Client: The site we're targeting is a helical groove lined with aromatic and greasy side chains, with charged residues scattered around its rim. A binder has to bury enough hydrophobic surface to fill the groove, yet still satisfy the polar groups at its edges. The target is the TipAS antibiotic-recognition domain-containing protein from an Actinomycetota bacterium, and the binder is a 76-residue, three-helix miniprotein.

Target sequence: MIENPYAKEAEALWANEYRASVKRFGLLTDSQQSEAANQGEIIRDELAPLFLSGLPVDADRVQALVKAHHDWVCLFWSPTREQYIALGEMYSADPRFTEFYEVKAKGLTEFIGEAIRVWSEANL
Starting binder, our first parent sequence: MSEEEKERKEIKEFLEILSEYDEEAPKSSPEEAKEIFKRLFEKLDEAKKKGANKRVYNFALFLALMFYLMFKFAYQ

Co-folded model of the target and the binder:
Amino acid sequence: MIENPYAKEAEALWANEYRASVKRFGLLTDSQQSEAANQGEIIRDELAPLFLSGLPVDADRVQALVKAHHDWVCLFWSPTREQYIALGEMYSADPRFTEFYEVKAKGLTEFIGEAIRVWSEANL
Amino acid sequence: MSEEEKERKEIKEFLEILSEYDEEAPKSSPEEAKEIFKRLFEKLDEAKKKGANKRVYNFALFLALMFYLMFKFAYQ
């Protein structure tokens, strides 16, 4: 009889991380929860004009916004380098996330994904 | 009810969905985890159709993505 012996270990790791994330967010005040819920939009709205002005992904102002995005993600999850790069890649892979960025500027989705990769390779 | 109060209520409703996994954590096989994500994305689609606050909807999408990646890397 074949059981996947690693499924329970992986399940435990995921469940612990998930519970920690839900607990951390639930301990925030109502104001802090509202601020966290708005942070993604704020970062997008600040990034779009930098992209449209022609700044490259490695520009200091762009990288500072990626750091803010990383700090925001860290409220819920502490991704490794590979995990954070994968998060940025998923923005281009799922139309719901692509729509979130493209409403501000065509090409912004790929731009933030590339910016995240540069930041991740330099800082994680 | 103010717009801010409606937003907070919607955030708490999504937290309730996310907390259902916490109550069932010992049962989270790969198939059950996929079912949780299916439920999350179905609820998000329903909320969008009902005119949910765009900020809450977008935030819930980012949470769902982060939880999906937690799952993906845990089972890799």
């Amino acid at each position: 009889m074949i059981e996947n012996p690693y499924a329970k270990e992986a399940e435990a790791l995921w469940a612990n991380e998930y519970r920690a994330s839900v607990k951390r967010f639930g301990l925030l005040t109502d104001s802090q929860q509202s601020e966290a819920a708005n942070q993604g939009e704020i970062i997008r709205d600040e990034l779009a004009p930098l992209f449209l002005s022609g700044l490259p992904v490695d520009a200091d102002r762009v990288q500072a916004l990626v750091k803010a995005h990383h700090d925001w993600v860290c409220l819920f999850w502490s991704p490794t380098r590979e995990q954070y790069i994968a998060l940025g890649e998923m923005y281009s892979a799922d139309p719901r996330f692509t729509e979130f960025y493209e409403v501000k500027a065509k090409g912004l989705t790929e731009f933030i994904g590339e910016a995240i990769r540069v930041w991740s390779e330099a800082n994680l | 009810m103010s717009e801010e109060e409606k937003e907070r209520k919607e955030i708490k409703e999504f937290l309730e969905i996310l907390s259902e996994y916490d109550e069932e954590a010992p049962k989270s096989s790969p198939e059950e985890a996929k079912e949780i994500f299916k439920r999350l994305f179905e609820k998000l689609d329903e909320a969008k159709k009902k005119g949910a606050n765009k900020r809450v909807y977008n935030f819930a999408l980012f949470l769902a993505l982060m939880f999906y990646l937690m799952f993906k890397f845990a089972y890799q």

Consultant: One caution covers everything below: the structures and the binding outcomes alike come from computer modelling, and no assay has tested them. In the model, the binder's third helix supplies most of the greasy contacts, reaching target residues such as Phe76, Trp77 and Phe100. The first helix runs past target residues Tyr18, Phe25 and Asp30.

Client: Start with Asn58 on the third helix, which rests against the target's Phe100. Is the interaction with the target likely to be reinforced by Asn58His?

Consultant: No, it is likely left as is, by prediction, so the parent sequence stays. His58 still rests against Phe100. The swap exchanges one polar side chain for another, which may be why little changes.

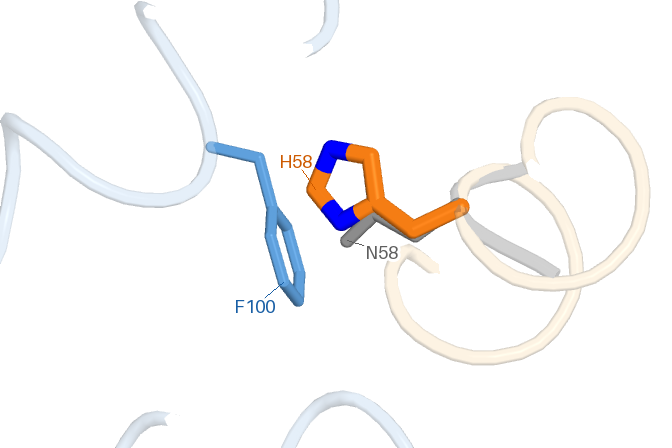
Asn58His in close-up, with the old side chain in gray, the new one in orange and the target's Phe100 in blue. In every panel, a dashed line is a polar contact in that particular model; the text counts only contacts that most of the models share.

Client: Next, a double variant on the third helix. Arg55 makes a hydrogen bond to the target's Asn38 and a salt bridge with its Glu41, while Phe73 lies against Glu82, Gln83 and Ala86. Does Arg55Met/Phe73Arg enhance binding of the binder to the target?

Consultant: No, predicted binding is greatly reduced, and the parent sequence stays. The model can't place this variant reliably, so there are no new contacts to interpret. One swap removes a charge that pairs with Glu41 and the other puts a charge in place of an aromatic ring. Either could be to blame, and the pair can't tell us which.

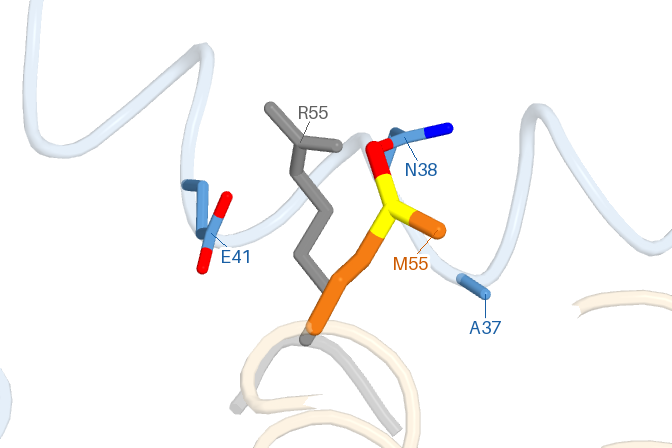
Arg55Met in close-up, with target residues Ala37, Asn38 and Glu41.

Client: Phe67, also on the third helix, touches the target's Tyr18 and Ser21. Sort Phe67Tyr into one of three bins: stronger binder, weaker binder, or no change.

Consultant: Stronger binder, according to the model, by a plain margin. Tyr67 keeps both contacts, adds Trp14 and Val22, and forms a hydrogen bond to Ser21. The likely reason is that tyrosine keeps the aromatic ring and adds a hydroxyl that can satisfy a polar neighbour. This variant becomes the parent sequence.

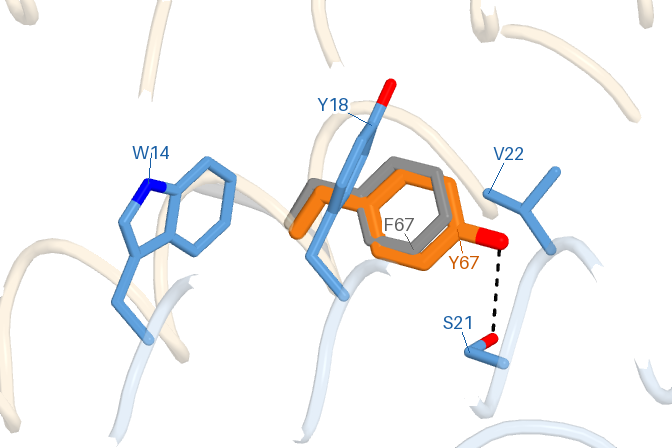
Phe67Tyr in close-up, with target residues Trp14, Tyr18, Ser21 and Val22.

Client: From that new parent, take Ile11 on the first helix, which touches the target's Phe25 and Gln33, and Phe41 on the second, which covers its Arg96. Verdict on Ile11Leu/Phe41His?

Consultant: Detrimental, by prediction, so the parent sequence stays. Leu11 keeps Gln33 but loses Phe25, and His41 only grazes Arg96. Two charged contacts also vanish elsewhere: binder Arg8 with Asp30 and binder Lys48 with Glu99. Histidine is smaller and more polar than phenylalanine, which may weaken the cover over Arg96, but the two swaps can't be separated.

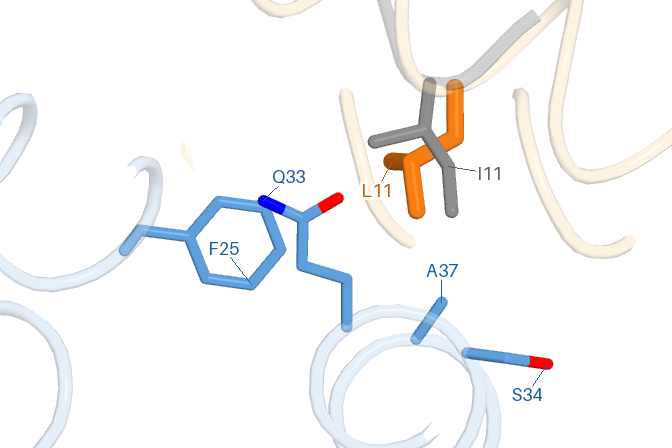
Ile11Leu in close-up, with target residues Phe25, Gln33, Ser34 and Ala37.

Client: Leu69 on the third helix sits among the target's Trp77, Leu87 and Met90. State whether Leu69Ile is favourable or unfavourable for binding.

Consultant: Neither; it looks neutral in the model, and the parent sequence stays. Ile69 gives up Met90, holds Trp77 and Leu87, and picks up Gln83 and Ala86. The two side chains are equally greasy and nearly the same size, so an even trade is plausible.

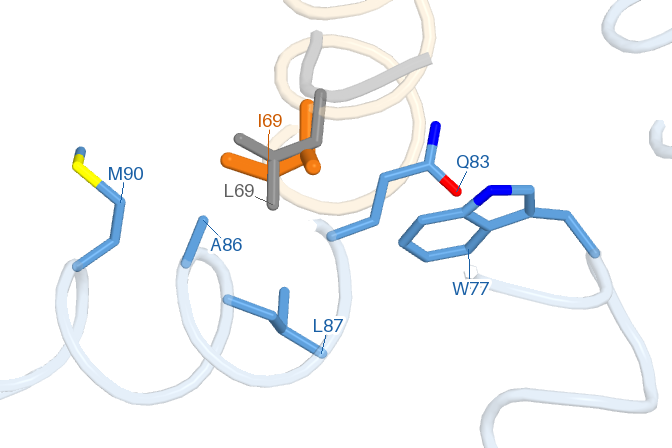
Leu69Ile in close-up, with target residues Trp77, Gln83, Ala86, Leu87 and Met90.

Client: Now a pair from opposite ends of the binder. Arg8 on the first helix forms a salt bridge with the target's Asp30, and Ala74 on the third touches Trp14. Tell me whether Arg8Ile/Ala74Leu affects how the binder binds the target.

Consultant: It doesn't appear to, on these predictions, and the parent sequence stays. Ile8 still touches Asp30 but can't pair with its charge, while the larger Leu74 reaches Ala10 as well as Trp14. A small loss and a small gain may cancel, or neither may matter much.

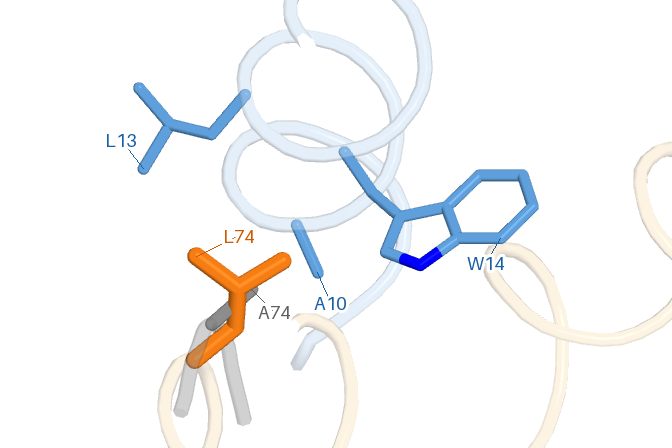
Ala74Leu in close-up, with target residues Ala10, Leu13 and Trp14.

Client: Staying on the third helix, Leu61 touches the target's Arg96 and Phe97, and Phe62 sits among Trp72, Tyr91, Phe97, Phe100 and Tyr101. Is the interaction with the target likely to be reinforced by Leu61Tyr/Phe62Leu?

Consultant: No, the model expects it to be left as is. The parent sequence stays. Tyr61 holds the same two neighbours, while Leu62 keeps only Trp72 and Tyr91. An aromatic ring has in effect moved one position along, which may preserve enough greasy surface overall.

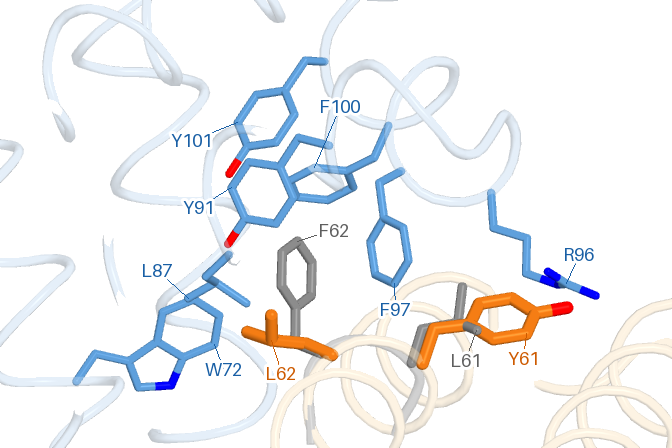
Leu61Tyr/Phe62Leu in close-up, with target residues Trp72, Leu87, Tyr91, Arg96, Phe97, Phe100 and Tyr101.

Client: Leu18 on the first helix meets the target's Tyr18 through a hydrogen bond from its own backbone. Does the Leu18Ile variant enhance binding of the binder to the target?

Consultant: No, predicted binding is unaltered, and the parent sequence stays. The backbone hydrogen bond disappears and Ile18 is left only just within reach of Tyr18. Since the ranking holds, that bond probably contributes little.

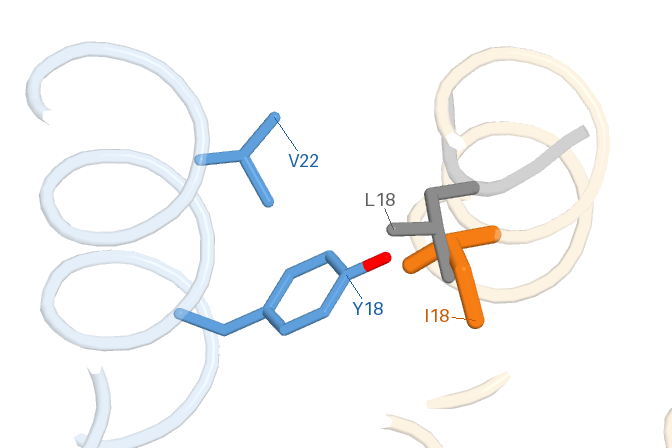
Leu18Ile in close-up, with target residues Tyr18 and Val22.

Client: Two more on the first helix. Glu7 makes a hydrogen bond to the target's Ser34, and Pro26, near the helix's end, touches Ala15. Sort Glu7Met/Pro26Leu into one of three bins: stronger binder, weaker binder, or no change.

Consultant: Stronger binder, and by a large predicted margin. Leu26 touches Trp14 and Tyr18 as well as Ala15, whereas Met7 makes only marginal contact near Ser34. Nearby, binder Asp22 gains a hydrogen bond to Tyr18 and binder Glu23 a salt bridge with Arg19. The extra greasy contact from Leu26 is a likely contributor, but the swaps arrive together, so Met7 may matter too. This double variant becomes the parent sequence.

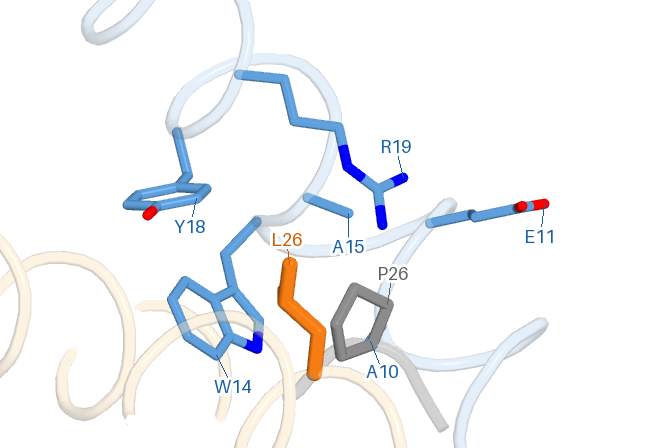
Pro26Leu in close-up, with target residues Ala10, Glu11, Trp14, Ala15, Tyr18 and Arg19.

Client: With that as the parent, return to Arg8, now simply resting against the target's Asp30, and Arg55, still bonded to Asn38 and Glu41. Verdict on Arg8Gln/Arg55Val?

Consultant: Neutral, by prediction; the parent sequence stays. Gln8 still touches Asp30. Val55 touches Asn38 and Glu41 without the hydrogen bond or salt bridge, but binder Asn58 now makes a hydrogen bond to Glu41. That replacement may soften the loss of Arg55's charge.

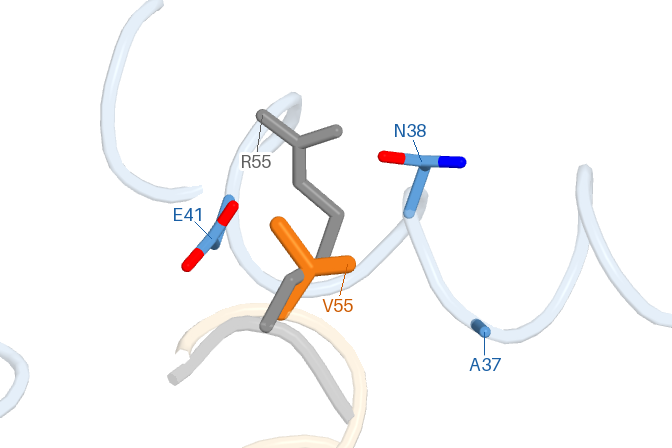
Arg55Val in close-up, with target residues Ala37, Asn38 and Glu41.

Client: Glu23 on the first helix holds its salt bridge with the target's Arg19, and Phe73 on the third touches Gln83 and Ala86. State whether Glu23Asp/Phe73Trp is favourable or unfavourable for binding.

Consultant: Unfavourable, and strongly so in the model. The parent sequence stays. Asp23 loses the salt bridge and comes only marginally near Tyr18, while Trp73 trades Ala86 for Glu82. Aspartate has the same charge as glutamate but a shorter side chain, which could explain the lost pairing. How much Trp73 adds to the damage is unknown.

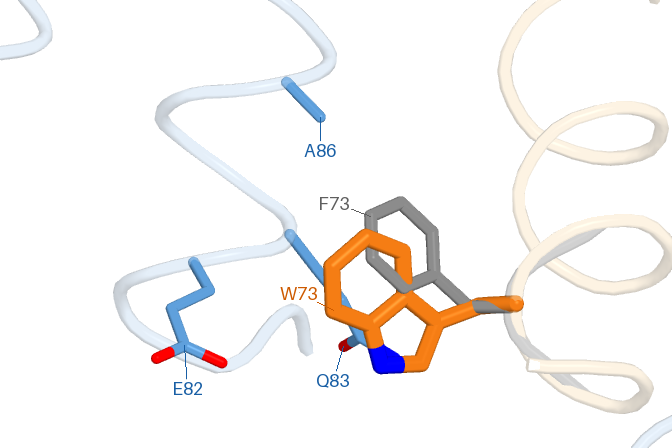
Phe73Trp in close-up, with target residues Glu82, Gln83 and Ala86.

Client: Tyr75, near the end of the third helix, touches the target's Glu9 and Leu13. Tell me whether Tyr75His affects how the binder binds the target.

Consultant: It doesn't appear to, as far as the model can tell, and the parent sequence stays. His75 loses both neighbours and makes only faint contact with Ala10 and Trp14. The lack of any penalty suggests that Tyr75's contacts are worth little.

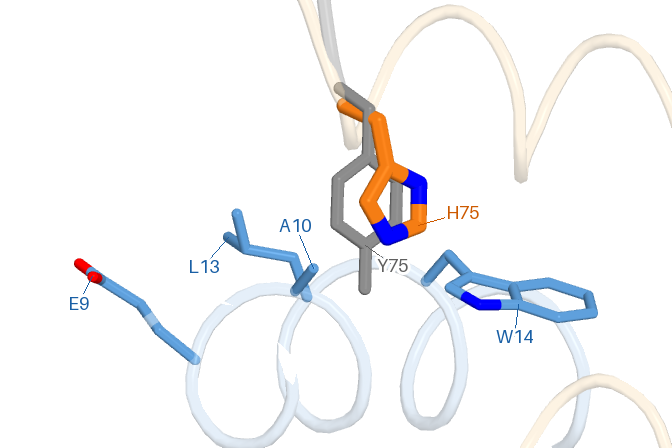
Tyr75His in close-up, with target residues Glu9, Ala10, Leu13 and Trp14.

Client: Asp45 on the second helix forms a salt bridge with the target's Arg96, and Leu69 again sits among Trp77, Leu87 and Met90. Is the interaction with the target likely to be reinforced by Asp45Ala/Leu69Asn?

Consultant: No, it is likely undermined, by prediction, and the parent sequence stays. Ala45 has no lasting contact with the target. Asn69 loses Leu87, though its side chain makes a hydrogen bond to the backbone of Gln83. Losing a charge pair and placing a polar group among greasy neighbours are both plausible costs, and their shares can't be divided.

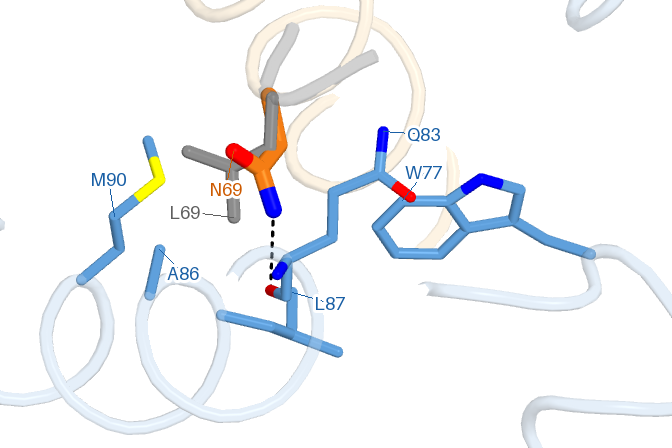
Leu69Asn in close-up, with target residues Trp77, Gln83, Ala86, Leu87 and Met90.

Client: Take Arg8 by itself, then, where it rests against the target's Asp30. Does the Arg8Gln variant enhance binding of the binder to the target?

Consultant: No, predicted binding is unaltered, and the parent sequence stays. Gln8 still touches Asp30. In this parent Arg8 forms no salt bridge, so removing its charge probably gives up little.

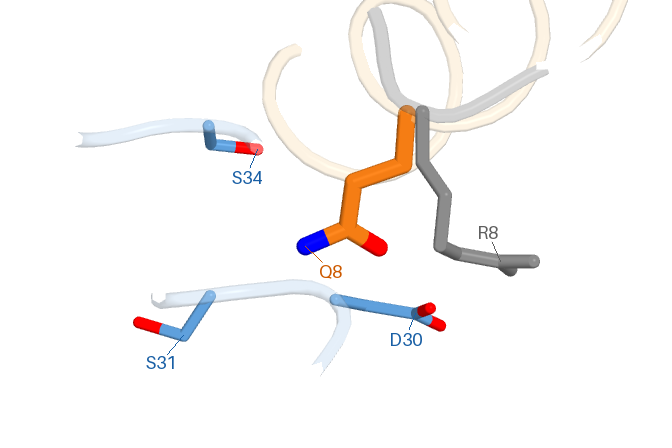
Arg8Gln in close-up, with target residues Asp30, Ser31 and Ser34.

Client: Asn58 deserves a second look in the current parent, where it again rests against the target's Phe100. Sort Asn58His into one of three bins: stronger binder, weaker binder, or no change.

Consultant: No change, on the model's ranking; the parent sequence stays. His58 keeps the contact with Phe100, just as it does in the original background. The position seems to accept either polar side chain.

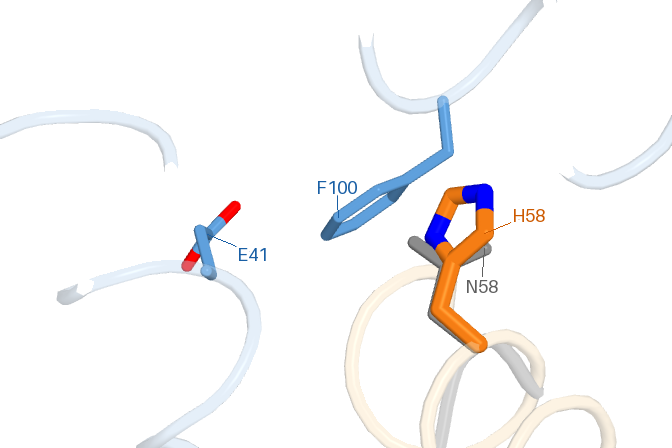
Asn58His in the later parent, with target residues Glu41 and Phe100.

Client: Phe71 on the third helix lies against the target's Trp14. Verdict on Phe71Thr?

Consultant: Detrimental, with a large predicted loss, so the parent sequence stays. Thr71 still touches Trp14, but other contacts fall away: binder Glu23 with Arg19, binder Leu26 with Tyr18, and binder Phe37 with Trp14. Threonine is smaller, more polar and not aromatic, so it probably covers Trp14 poorly.

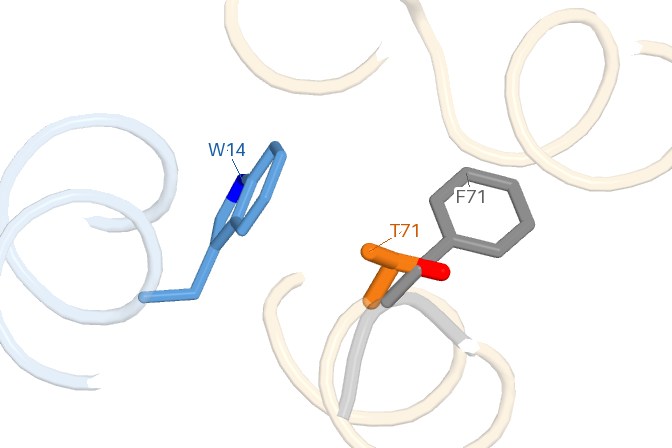
Phe71Thr in close-up, with the target's Trp14.

Client: Ala25 on the first helix also touches the target's Trp14. State whether Ala25Glu is favourable or unfavourable for binding.

Consultant: Unfavourable, again by a large predicted margin. The parent sequence stays. Glu25 has no lasting contact with the target, and binder Asp22 loses its contacts with Tyr18. Some contacts appear elsewhere, including binder Ile11 with Phe25, but they don't rescue the ranking. A larger, charged side chain is probably a poor substitute for alanine beside an aromatic ring.

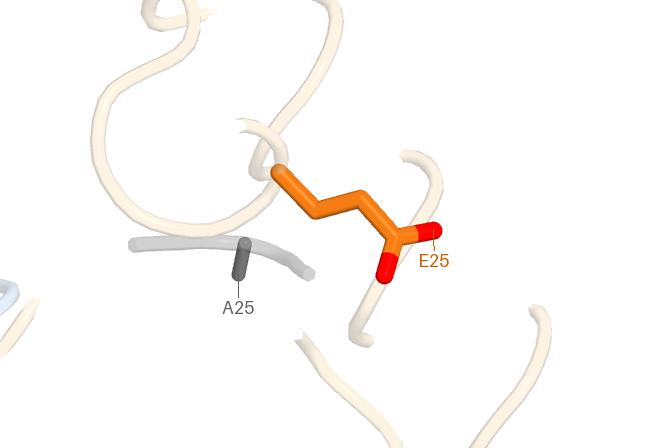
Ala25Glu in close-up, with the old binder laid onto the new pose; no target residue is close enough to be drawn.

Client: Met66 on the third helix sits among the target's Trp72, Val73, Phe76 and Trp77. Tell me whether Met66Arg affects how the binder binds the target.

Consultant: It seems to: predicted binding weakens, and the parent sequence stays. Arg66 touches the same four residues, so the contact list alone doesn't explain the result. The likely reason is the cost of placing a positive charge in such greasy surroundings.

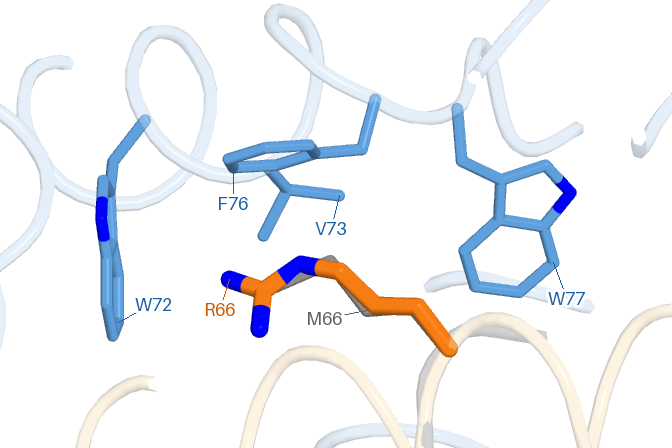
Met66Arg in close-up, with target residues Trp72, Val73, Phe76 and Trp77.

Client: Last, Leu15 on the first helix, which touches the target's Phe25. Is the interaction with the target likely to be reinforced by Leu15Tyr?

Consultant: No, it is likely undermined, and badly, according to the model. Tyr15 actually touches more of the target, adding Val22 and Gly26 to Phe25, so its own contacts don't explain the loss. Binder Glu23 does lose its salt bridge with Arg19, and tyrosine's extra bulk may be what disturbs the fit.

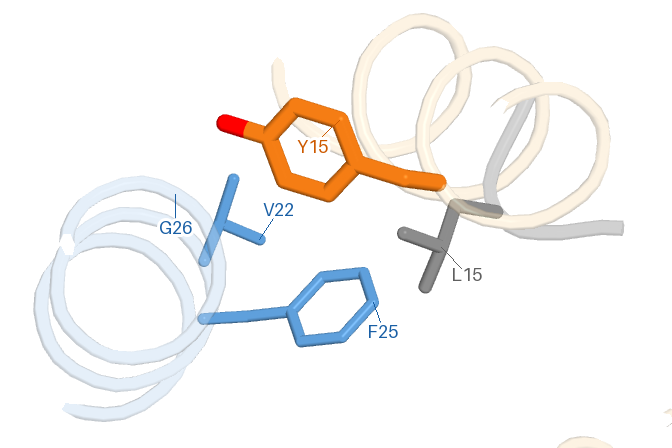
Leu15Tyr in close-up, with target residues Val22, Phe25 and Gly26.

Client: So which design finishes on top?

Consultant: The parent sequence we have been using since Glu7Met/Pro26Leu. It differs from the starting binder by Glu7Met, Pro26Leu and Phe67Tyr, and it is predicted to bind far better.

Final sequence: MSEEEKMRKEIKEFLEILSEYDEEALKSSPEEAKEIFKRLFEKLDEAKKKGANKRVYNFALFLALMYYLMFKFAYQ

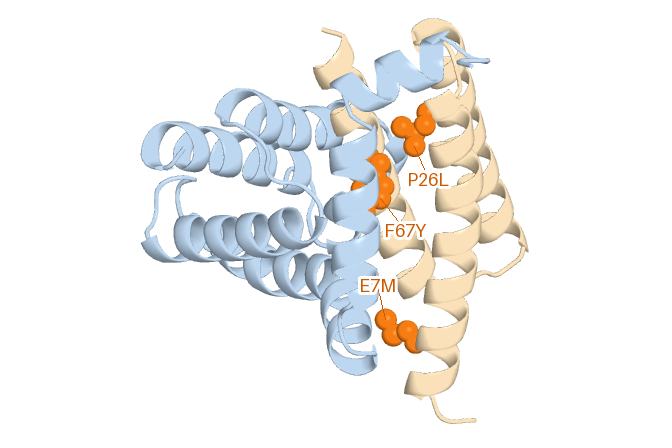
The whole final complex, with the target in pale blue, the binder in pale orange, and the side chains that differ from the start as orange spheres.

Client: What does this target want from a binder?

Consultant: Above all, the predictions favor a well-fitted greasy face on the first and third helices. Position 71 wants a large aromatic side chain against the target's Trp14, since threonine costs a great deal. Position 25, beside the same tryptophan, wants something small and uncharged. Position 15 favors leucine over tyrosine, a reminder that more contacts don't guarantee a better ranking. Position 66 wants an uncharged, greasy side chain.

At position 67, the predictions favor tyrosine over phenylalanine: an aromatic ring that can also make a hydrogen bond to Ser21. Leucine at 26 looks valuable for reaching Trp14 and Tyr18, though its benefit is never separated from that of Met7.

Other lessons stay tentative. Both variants that replace Phe73 do far worse, but each carries a second swap. Position 69 accepts leucine or isoleucine; asparagine appears only in a losing pair with Asp45Ala. Keeping Glu23 near Arg19 and Asp45 near Arg96 seems prudent, though neither salt bridge is tested alone.

Positions 8, 18, 58 and 75 tolerate the swaps tried there, so they offer room for other design needs. Arg55 may be replaceable too, given the neutral pair containing Arg55Val. What to avoid is clearer: charge or excess bulk where the binder meets the greasy groove, and small polar side chains where an aromatic ring is doing the covering.